# Mutating a minibinder against purine nucleoside phosphorylase

The target was purine nucleoside phosphorylase from Zetaproteobacteria.

Target sequence: MANLSVTRSAFIESKLFNRYGIRGIFTTRSGGISPAPFDSQNFGSGLGDPDANIEHNLHRLLDSSDIPGPPHQAIQTHQIATLWCNGPGYMHSTEADILLSSQHNTPLAIRTADCLPILLADPATGITAAVHAGWRGTASNVVQHAVQAMLNRGASSAHILASLGPCIGSCCFNIGADVATALKNSVIGAESFVNDHADLRQINRLQILDSGLSEGNIECINACTACDKAQFFSFRRDAGVTGRHIAVVAIASKP

Starting binder sequence: SKEQERNLKKFQEINAKHLRKVKKADDEGDTRRSTRIKIFKEFHKDQEDLYDSIPDTDDNKLFMEILKEQMFLFQSYIDRLK

Folding the sequences together gives this model.
Amino acid sequence: MANLSVTRSAFIESKLFNRYGIRGIFTTRSGGISPAPFDSQNFGSGLGDPDANIEHNLHRLLDSSDIPGPPHQAIQTHQIATLWCNGPGYMHSTEADILLSSQHNTPLAIRTADCLPILLADPATGITAAVHAGWRGTASNVVQHAVQAMLNRGASSAHILASLGPCIGSCCFNIGADVATALKNSVIGAESFVNDHADLRQINRLQILDSGLSEGNIECINACTACDKAQFFSFRRDAGVTGRHIAVVAIASKP
Amino acid sequence: SKEQERNLKKFQEINAKHLRKVKKADDEGDTRRSTRIKIFKEFHKDQEDLYDSIPDTDDNKLFMEILKEQMFLFQSYIDRLK
């Protein structure tokens, strides 16, 4: 009997960020030790997966991804609060859907299952951001708040790179009328991406363009997390009982 | 710790209860948004009850904030369908 082994990547790399020597990654569900329904690379605590599994998954990810240490994380409340991060990374008790840093070796992470993770970096200044964009944050222009925070610290919209990661696609993201109205009103052109479903990635891309970023500096990783069960956890697909991904941005300095 | 193991088991029981309700609705062919919202509100409530049962000590402080995140996620999911 043939024993067939299939190896799948633990993360997707941002090709855009790699061109500038910046680490930008979006994890998949592969490469961890968590059991079903968190199989296998879960990064979400408080879901029914032992914290020891999450710690193991993170350690293995850091070893394989060239991320320079544990990332900063915060309590994501689907709003627009910011947190400026410095020093060694940890899970902050602060509420923030926008994490930022102006220092090397300061990895930033956003957890998702279906929501859009957005990584931002200005190579000229070393300013980075990680943004959690669900429908509520998108309707509140969370990514534009993140860009503005970077600009306030000296970043240039002409230099900022954006990588928009895997999220629930318009094929699966059905919404009600109140949500549709809120998303249509968030940015000019959003109405083309909203009906009884919404395209969160494209709406956020429009918001990023409206913030002054150049089209050539925007990368979209066009994957639907609900459709691709083999690669991704999905809150919508699995009725809220599933693991979490992280998306990580970092500028490493060699010791 | 024994407290972490107790909380883990409670999460697993809440998950299993929720998935049974989802399966029942699916087996009955009930695709209504109102049914999905009701099931998820009950799930959210069970998680709130677990959160409220955890002693507010320094050792639990970060863990309780992480659970708060889950409550926001479920509220956002429920609100999505309105």
């Amino acid at each position: 009997m043939a024993n067939l082994s299939v190896t799948r990547s633990a993360f997707i790399e941002s090709k855009l960020f790699n061109r500038y020597g910046i680490r930008g990654i979006f994890t998949t569900r592969s490469g961890g030790i968590s059991p079903a329904p968190f199989d296998s690379q879960n990064f979400g605590s408080g879901l029914g997966d032992p914290d020891a599994n999450i710690e193991h998954n993170l350690h293995r990810l850091l070893d394989s991804s060239d991320i320079p240490g544990p990332p900063h994380q915060a309590i994501q409340t689907h709003q627009i609060a910011t947190l400026w991060c410095n020093g060694p990374g940890y899970m902050h008790s602060t509420e923030a859907d926008i994490l930022l840093s102006s220092q090397h070796n300061t990895p930033l992470a956003i957890r998702t299952a279906d929501c859009l993770p957005i990584l931002l970096a200005d190579p000229a200044t070393g300013i980075t951001a990680a943004v959690h964009a669900g429908w509520r944050g998108t309707a509140s222009n969370v990514v534009q708040h993140a860009v503005q925070a970077m600009l306030n610290r000296g970043a240039s919209s002409a230099h900022i790179l954006a990588s928009l990661g895997p999220c629930i696609g318009s094929c699966c993201f059905n919404i009600g009328a109140d949500v549709a109205t809120a998303l249509k009103n968030s940015v000019i052109g959003a109405e083309s991406f909203v009906n009884d479903h919404a395209d969160l990635r494209q709406i956020n891309r429009l918001q990023i363009l409206d913030s002054g970023l150049s089209e050539g500096n925007i990368e979209c990783i066009n994957a639907c997390t609900a459709c691709d069960k083999a690669q991704f956890f999905s809150f919508r697909r699995d009725a809220g009982v599933t693991g979490r991904h992280i998306a990580v941005v970092a500028i490493a300095s060699k010791p | 710790s024994k407290e972490q193991e107790r909380n883990l088991k409670k999460f697993q029981e809440i998950n299993a209860k929720h998935l049974r309700k989802v399966k029942k609705a699916d087996d009955e062919g009930d695709t209504r948004r109102s049914t999905r919202i009701k099931i998820f509100k009950e799930f959210h409530k069970d998680q709130e009850d677990l959160y409220d049962s955890i002693p507010d000590t320094d050792d639990n402080k970060l863990f309780m904030e992480i659970l708060k995140e889950q409550m926001f996620l479920f509220q956002s999911y429920i609100d999505r369908l309105k």

All structures and effects on binding described here were computed predictions, not measurements.

## 1. Leu62→Tyr

Leu62→Tyr versus the starting baseline, in predicted binding: a large advantage to the baseline. On the binder's third helix, Leu62 had rested against target Met91 and Ser93, whereas tyrosine only grazed target Ser45. The first helix also lost contacts, including the hydrogen bond from binder Asn15 to the backbone of target Leu47. The larger ring probably fitted poorly and shifted the binder, and leucine was kept.

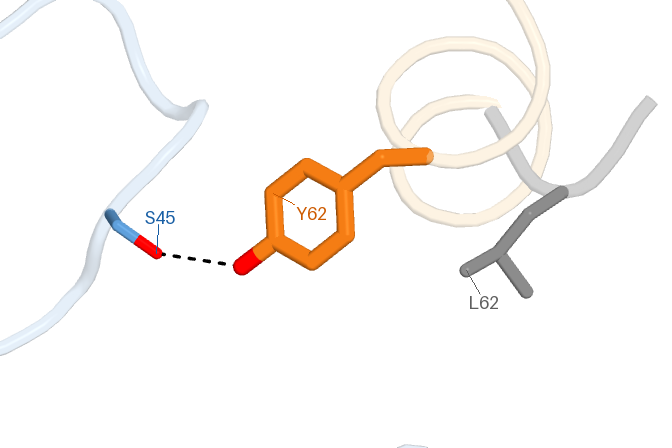
Leu62→Tyr near target Ser45, with the old binder laid onto the new pose, the old side chain gray, the new one orange and the target blue. Here and below, any dashes link polar atoms that lie close in one sampled model; a bond that most other predictions lack is treated as absent in the text.

## 2. Ile66→Gly + Gln70→Tyr + Ser76→Asp

Computationally, the binder carrying Ile66→Gly + Gln70→Tyr + Ser76→Asp bound less well than the baseline. All three sat on helix 3. Glycine gave up isoleucine's packing against target Ser45. Tyr70 traded a hydrogen bond to target Arg244 for contact with target Leu47 and a hydrogen bond to the target's Gly240 backbone, while Asp76 added a salt bridge to target Arg136. The losses, along with glycine's tendency to weaken helices, may have outweighed these gains. The baseline stood.

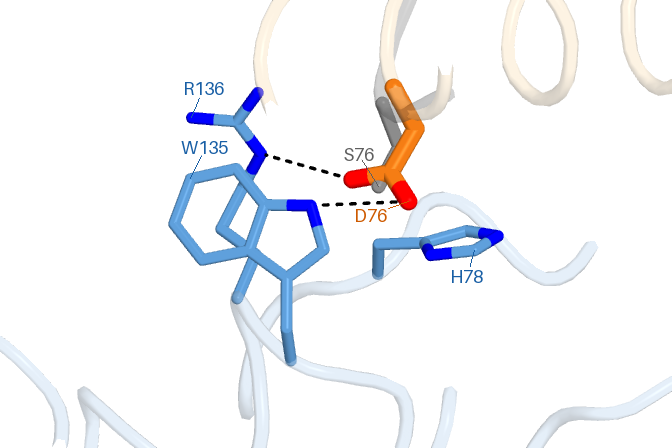
Ser76→Asp with target His78, Trp135 and Arg136.

## 3. Glu65→Lys

Glu65→Lys was predicted to improve binding. On helix 3, Glu65 had touched target Ile75 while holding its negative charge close to target Glu95. Lysine preserved the packing and formed a salt bridge with that glutamate. The mutation came alone and so earned the credit, most plausibly for relieving the repulsion between like charges. This variant became the baseline.

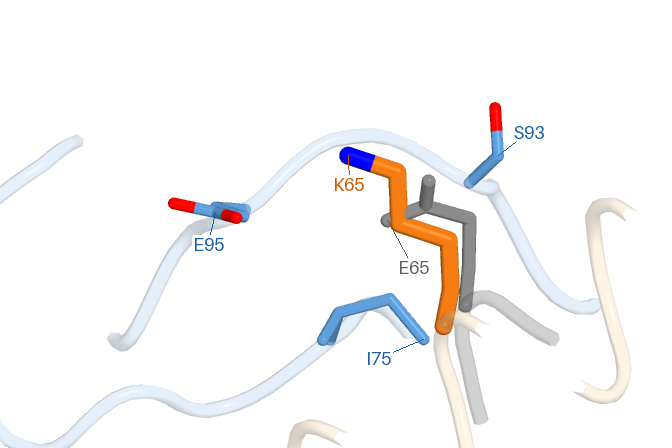
Glu65→Lys with target Ile75, Ser93 and Glu95.

## 4. Gln70→Phe + Arg80→His + Leu81→Val

Gln70→Phe + Arg80→His + Leu81→Val versus the baseline: predicted binding strongly favored the baseline, which was retained. Near the end of helix 3, Arg80 had lain against target Trp135 and Phe173 and hydrogen-bonded to target Asn174, which binder Leu81 also touched. Binder Gln70 had made only glancing contacts in this baseline. The variant could not be placed reliably on the target, so its contacts could not show which mutation was responsible.

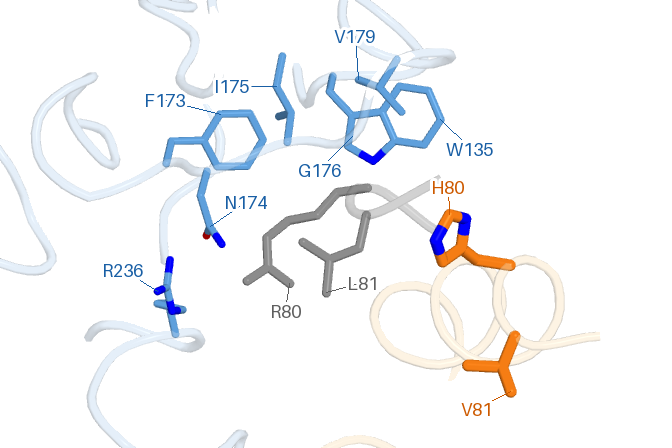
Arg80→His + Leu81→Val laid onto the earlier design's pose, near target Trp135, Phe173, Asn174 and Arg236.

## 5. Leu19→Asn + Asp79→Tyr + Arg80→Tyr

In the computation, the binder carrying Leu19→Asn + Asp79→Tyr + Arg80→Tyr bound far less well than the baseline and was set aside. Leu19, on helix 1, had made a hydrophobic contact with target Val241, and Asp79, on helix 3, had paired with target Arg136. No dependable arrangement emerged for the variant. A polar amide beside valine, the missing negative charge or crowding by adjacent tyrosines could each have contributed.

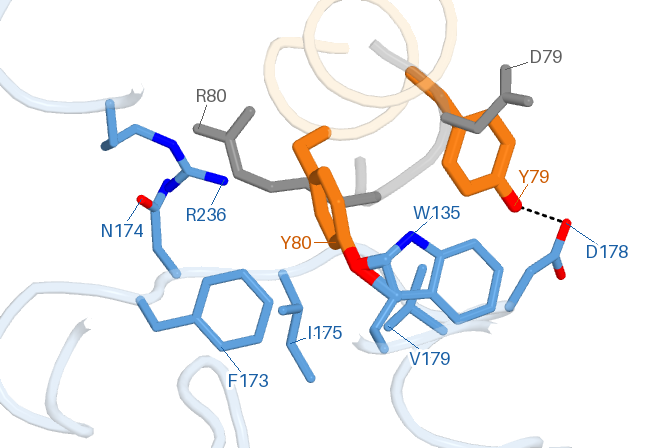
Asp79→Tyr + Arg80→Tyr near target Trp135, Phe173, Asp178 and Arg236.

## 6. His18→Phe + Phe40→Val + Glu69→Trp

His18→Phe + Phe40→Val + Glu69→Trp was predicted to impair binding severely, and the baseline stayed. Each binder helix was affected. His18 had hydrogen-bonded to the backbone of target Ala239, and Phe40 had covered target Phe235, Ala239 and Gly240. Glu69 had combined a hydrogen bond to the target's Gln76 backbone with a salt bridge to target Arg111.

The variant's position was uncertain, leaving only chemical inference. Phenylalanine lacked histidine's hydrogen-bonding groups, valine offered less packing surface, and tryptophan put bulk in place of a charge.

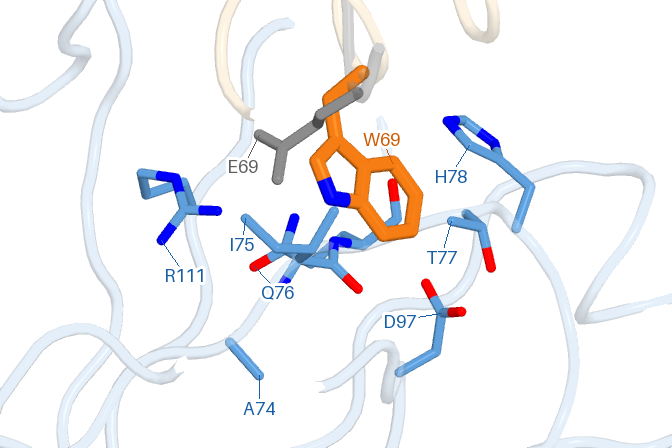
Glu69→Trp laid onto the earlier design's pose, near target Ile75, Gln76, His78 and Arg111.

## 7. Lys65→His + Glu69→Tyr + Asp79→Gln

Lys65→His + Glu69→Tyr + Asp79→Gln versus the baseline, in modelled binding: the baseline won by a wide margin. The original helix 3 residues had formed salt bridges with target Glu95, Arg111 and Arg136, respectively. Their replacements were largely neutral, and no trustworthy complex was obtained. This suggested that charge matching along the helix mattered, without singling out any pair. None of the mutations was kept.

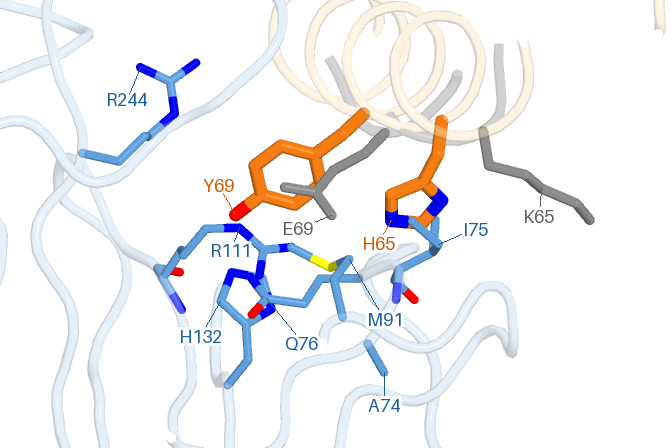
Lys65→His + Glu69→Tyr laid onto the earlier design's pose, near target Ile75, Gln76, Met91 and Arg111.

## 8. Gln12→Arg + His18→Ile + Leu19→Tyr

Computationally, the binder carrying Gln12→Arg + His18→Ile + Leu19→Tyr bound much more poorly than the baseline and was dropped. On helix 1, Gln12 and His18 had hydrogen-bonded to the target backbone at Gly48 and Ala239, while Leu19 had met target Val241. How the variant would sit remained unresolved. Isoleucine's side chain could not replace the histidine bond, and arginine and tyrosine may have been too large for this close approach to the target's loops.

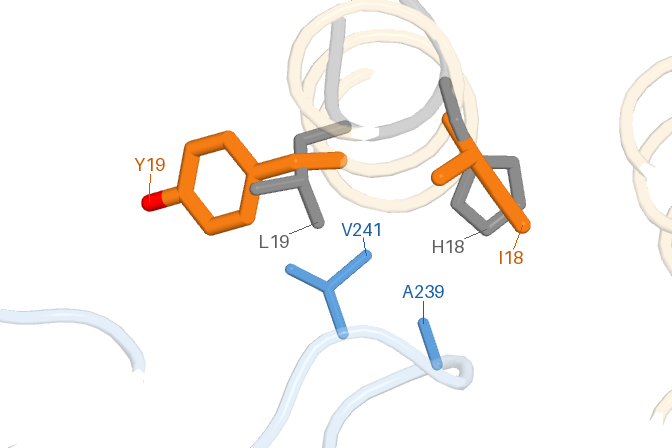
His18→Ile + Leu19→Tyr laid onto the earlier design's pose, beside target Ala239 and Val241.

## 9. Phe40→Asp

Phe40→Asp greatly impaired predicted binding. From helix 2, the phenylalanine ring had reached target Phe235, Ala239 and Gly240; with aspartate, the binder had no convincing placement. A short, charged side chain would be costly to bury against this nonpolar patch and might also unsettle the binder's fold. This single mutation isolated the importance of Phe40, as step 6 could not. Phenylalanine stayed.

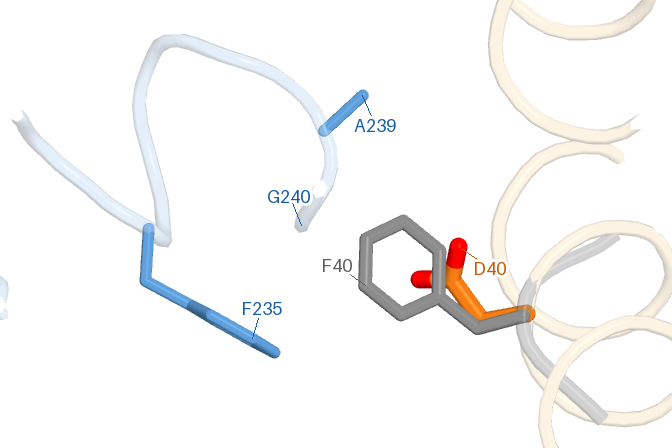
Phe40→Asp laid onto the earlier design's pose, beside target Phe235, Ala239 and Gly240.

## 10. Leu8→Asn + Ile66→Leu + Asp79→Trp

Leu8→Asn + Ile66→Leu + Asp79→Trp versus the baseline, in predicted binding: advantage to the baseline, which was kept. On helix 1, Asn8 still touched target Gly48 but no longer reached target Pro50. On helix 3, Leu66 added packing against target Ile75 and Met91, whereas Trp79 lost the salt bridge to target Arg136 and found no lasting partner. Binder Phe40 also slipped away from target Phe235 and Gly240. The added packing apparently did not make up for these losses.

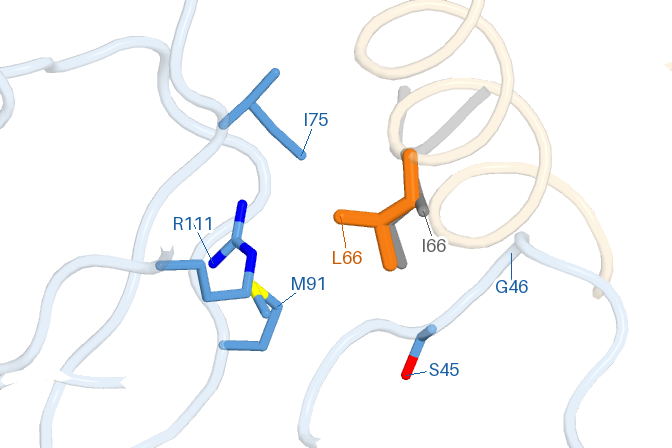
Ile66→Leu near target Ser45, Ile75 and Met91.

## 11. Phe11→Leu + Asp56→Glu + Arg80→Glu

In the computation, the binder carrying Phe11→Leu + Asp56→Glu + Arg80→Glu bound more favorably than the baseline. On helix 1, Leu11 stayed against target Gly46 and exchanged target Leu47 for Gly48. Position 56, in a binder loop, had no consistent target contact before or after.

Binder Arg80 had placed a positive charge near target Arg236. Glutamate formed a salt bridge there and still lay against target Trp135 and Phe173, although hydrogen bonding to target Asn174 disappeared. Relief of repulsion was a plausible explanation, but the mutations were not tested separately. All three entered the baseline.

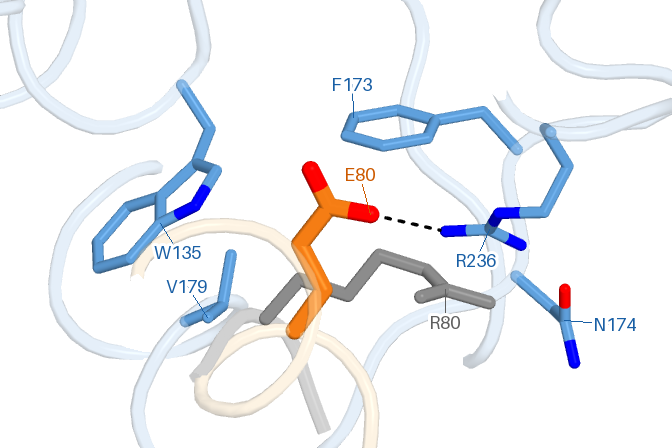
Arg80→Glu near target Trp135, Phe173, Asn174 and Arg236.

## 12. Asn15→Tyr

Asn15→Tyr was predicted to weaken binding sharply. On helix 1, asparagine had hydrogen-bonded to the backbone of target Leu47 and touched target Val241. Tyrosine contacted both residues but lacked the hydrogen bond, and binder Phe43 lost its own contact with that valine. The site seemed to need a compact polar group, for which extra aromatic surface was no substitute. Asparagine was retained.

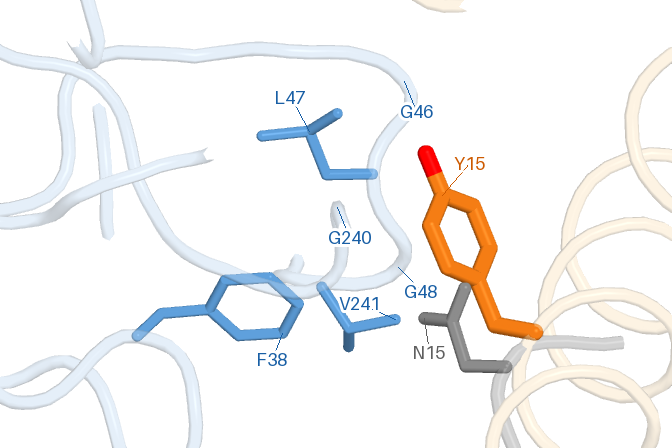
Asn15→Tyr near target Phe38, Leu47 and Val241.

## 13. Phe63→Leu + Ser76→Ile + Glu80→Asp

Phe63→Leu + Ser76→Ile + Glu80→Asp versus the baseline, in predicted binding: roughly a tie. On helix 3, Phe63 had only brushed target Gly46, so leucine had little contact to lose. Ile76 exchanged a backbone hydrogen bond with target Trp135 for packing against target His78 and Arg136. The shorter Asp80 lost the salt bridge to target Arg236 and most of the contact with the target's aromatic rings. Either gains offset losses or these contacts mattered little. The baseline was unchanged.

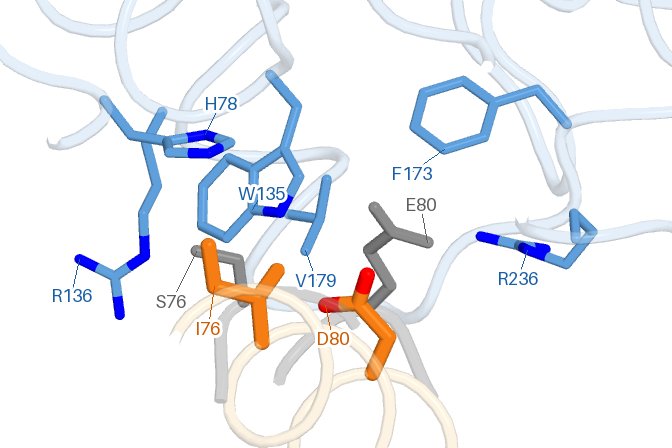
Ser76→Ile + Glu80→Asp near target His78, Trp135, Arg136 and Arg236.

## 14. Glu80→Gly

Computationally, the binder carrying Glu80→Gly bound comparably to the baseline. Glycine gave up the packing against target Trp135 and Phe173 and the salt bridge to target Arg236, but kept the backbone hydrogen bond with target Gly176. Nearby, binder Arg33 and Lys82 gained hydrogen bonds to the target backbone, perhaps compensating.

The glutamate side chain therefore appeared dispensable. The gain in step 11 may have owed more to removing arginine, or to the accompanying mutations, than to the new salt bridge. Glu80 remained in the baseline.

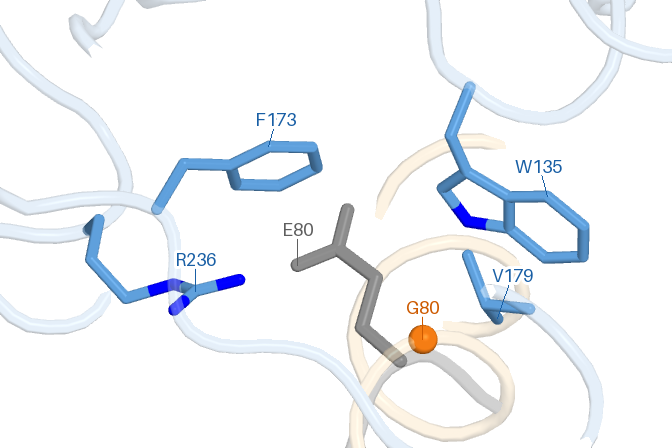
Glu80→Gly with target Trp135, Phe173, Val179 and Arg236.

## 15. Phe43→Tyr + Tyr77→Gln + Asp79→Leu

Phe43→Tyr + Tyr77→Gln + Asp79→Leu was predicted to impair binding greatly and was not adopted. On helix 2, Tyr43 still touched target Val241. On helix 3, Gln77 stayed against target Phe235 and Arg236 and added a hydrogen bond to the latter, while Leu79 traded the salt bridge with target Arg136 for contact with target Trp135. Binder Phe40 lost touch with target Phe235. The missing charge and reduced aromatic packing may have mattered, but the contacts only partly explained so large a decline.

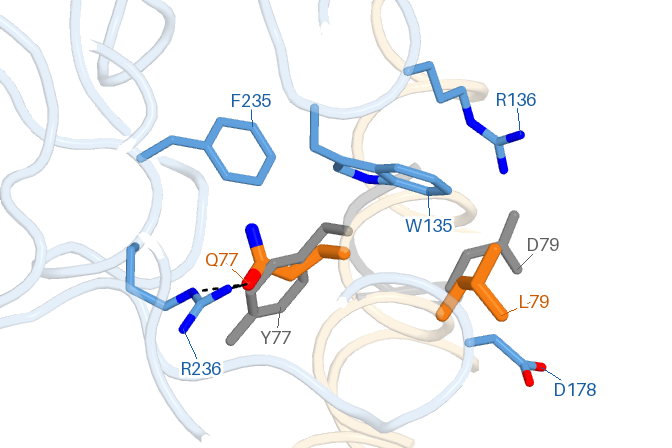
Tyr77→Gln + Asp79→Leu near target Trp135, Arg136, Phe235 and Arg236.

## What the target wanted from a binder

The best design was the baseline from step 11, carrying Phe11→Leu + Asp56→Glu + Glu65→Lys + Arg80→Glu. Its predicted binding was far better than that of the starting design, and its interface was modelled with confidence.

Final binder sequence: SKEQERNLKKLQEINAKHLRKVKKADDEGDTRRSTRIKIFKEFHKDQEDLYDSIPETDDNKLFMKILKEQMFLFQSYIDELK

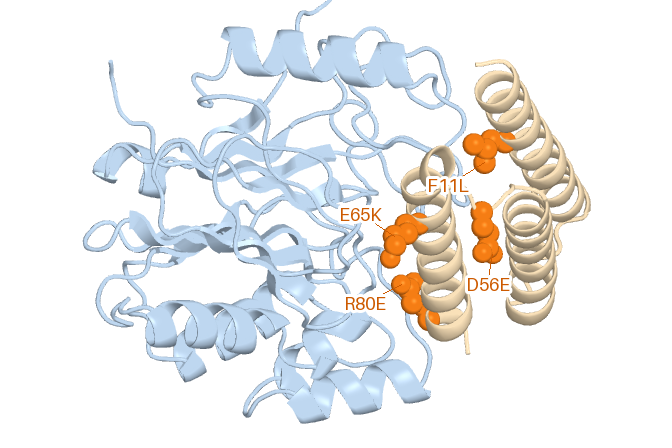
The whole final complex, with the target pale blue, the binder pale orange and the side chains that differ from the start as orange spheres.

The predictions favored a hydrophobic surface against the target loop from Phe235 to Val241, supplied by binder Phe40 together with Leu19, Val22, Phe43, Leu73, Phe74 and Tyr77. Single mutations gave the clearest guidance. They favored phenylalanine over a charged group at binder position 40, a compact hydrogen-bonding side chain at 15, and leucine at 62. Tyrosine was to be avoided at both 15 and 62.

They also favored compatible charges along helix 3. Lysine outperformed glutamate at binder position 65, near target Glu95, although its salt bridge was absent from the final model, suggesting that avoiding repulsion mattered most. Binder position 80 accepted glutamate or glycine, and the design lacking a positive charge there, beside target Arg236, improved on its arginine-bearing parent, though with other mutations present.

On the weaker evidence of grouped mutations, the predictions favored keeping binder Glu69 and Asp79 opposite target Arg111 and Arg136, and hydrogen-bonding side chains at binder Gln12, His18 and Gln70. Every combination that replaced one of these with a bulkier or less polar residue lowered predicted binding.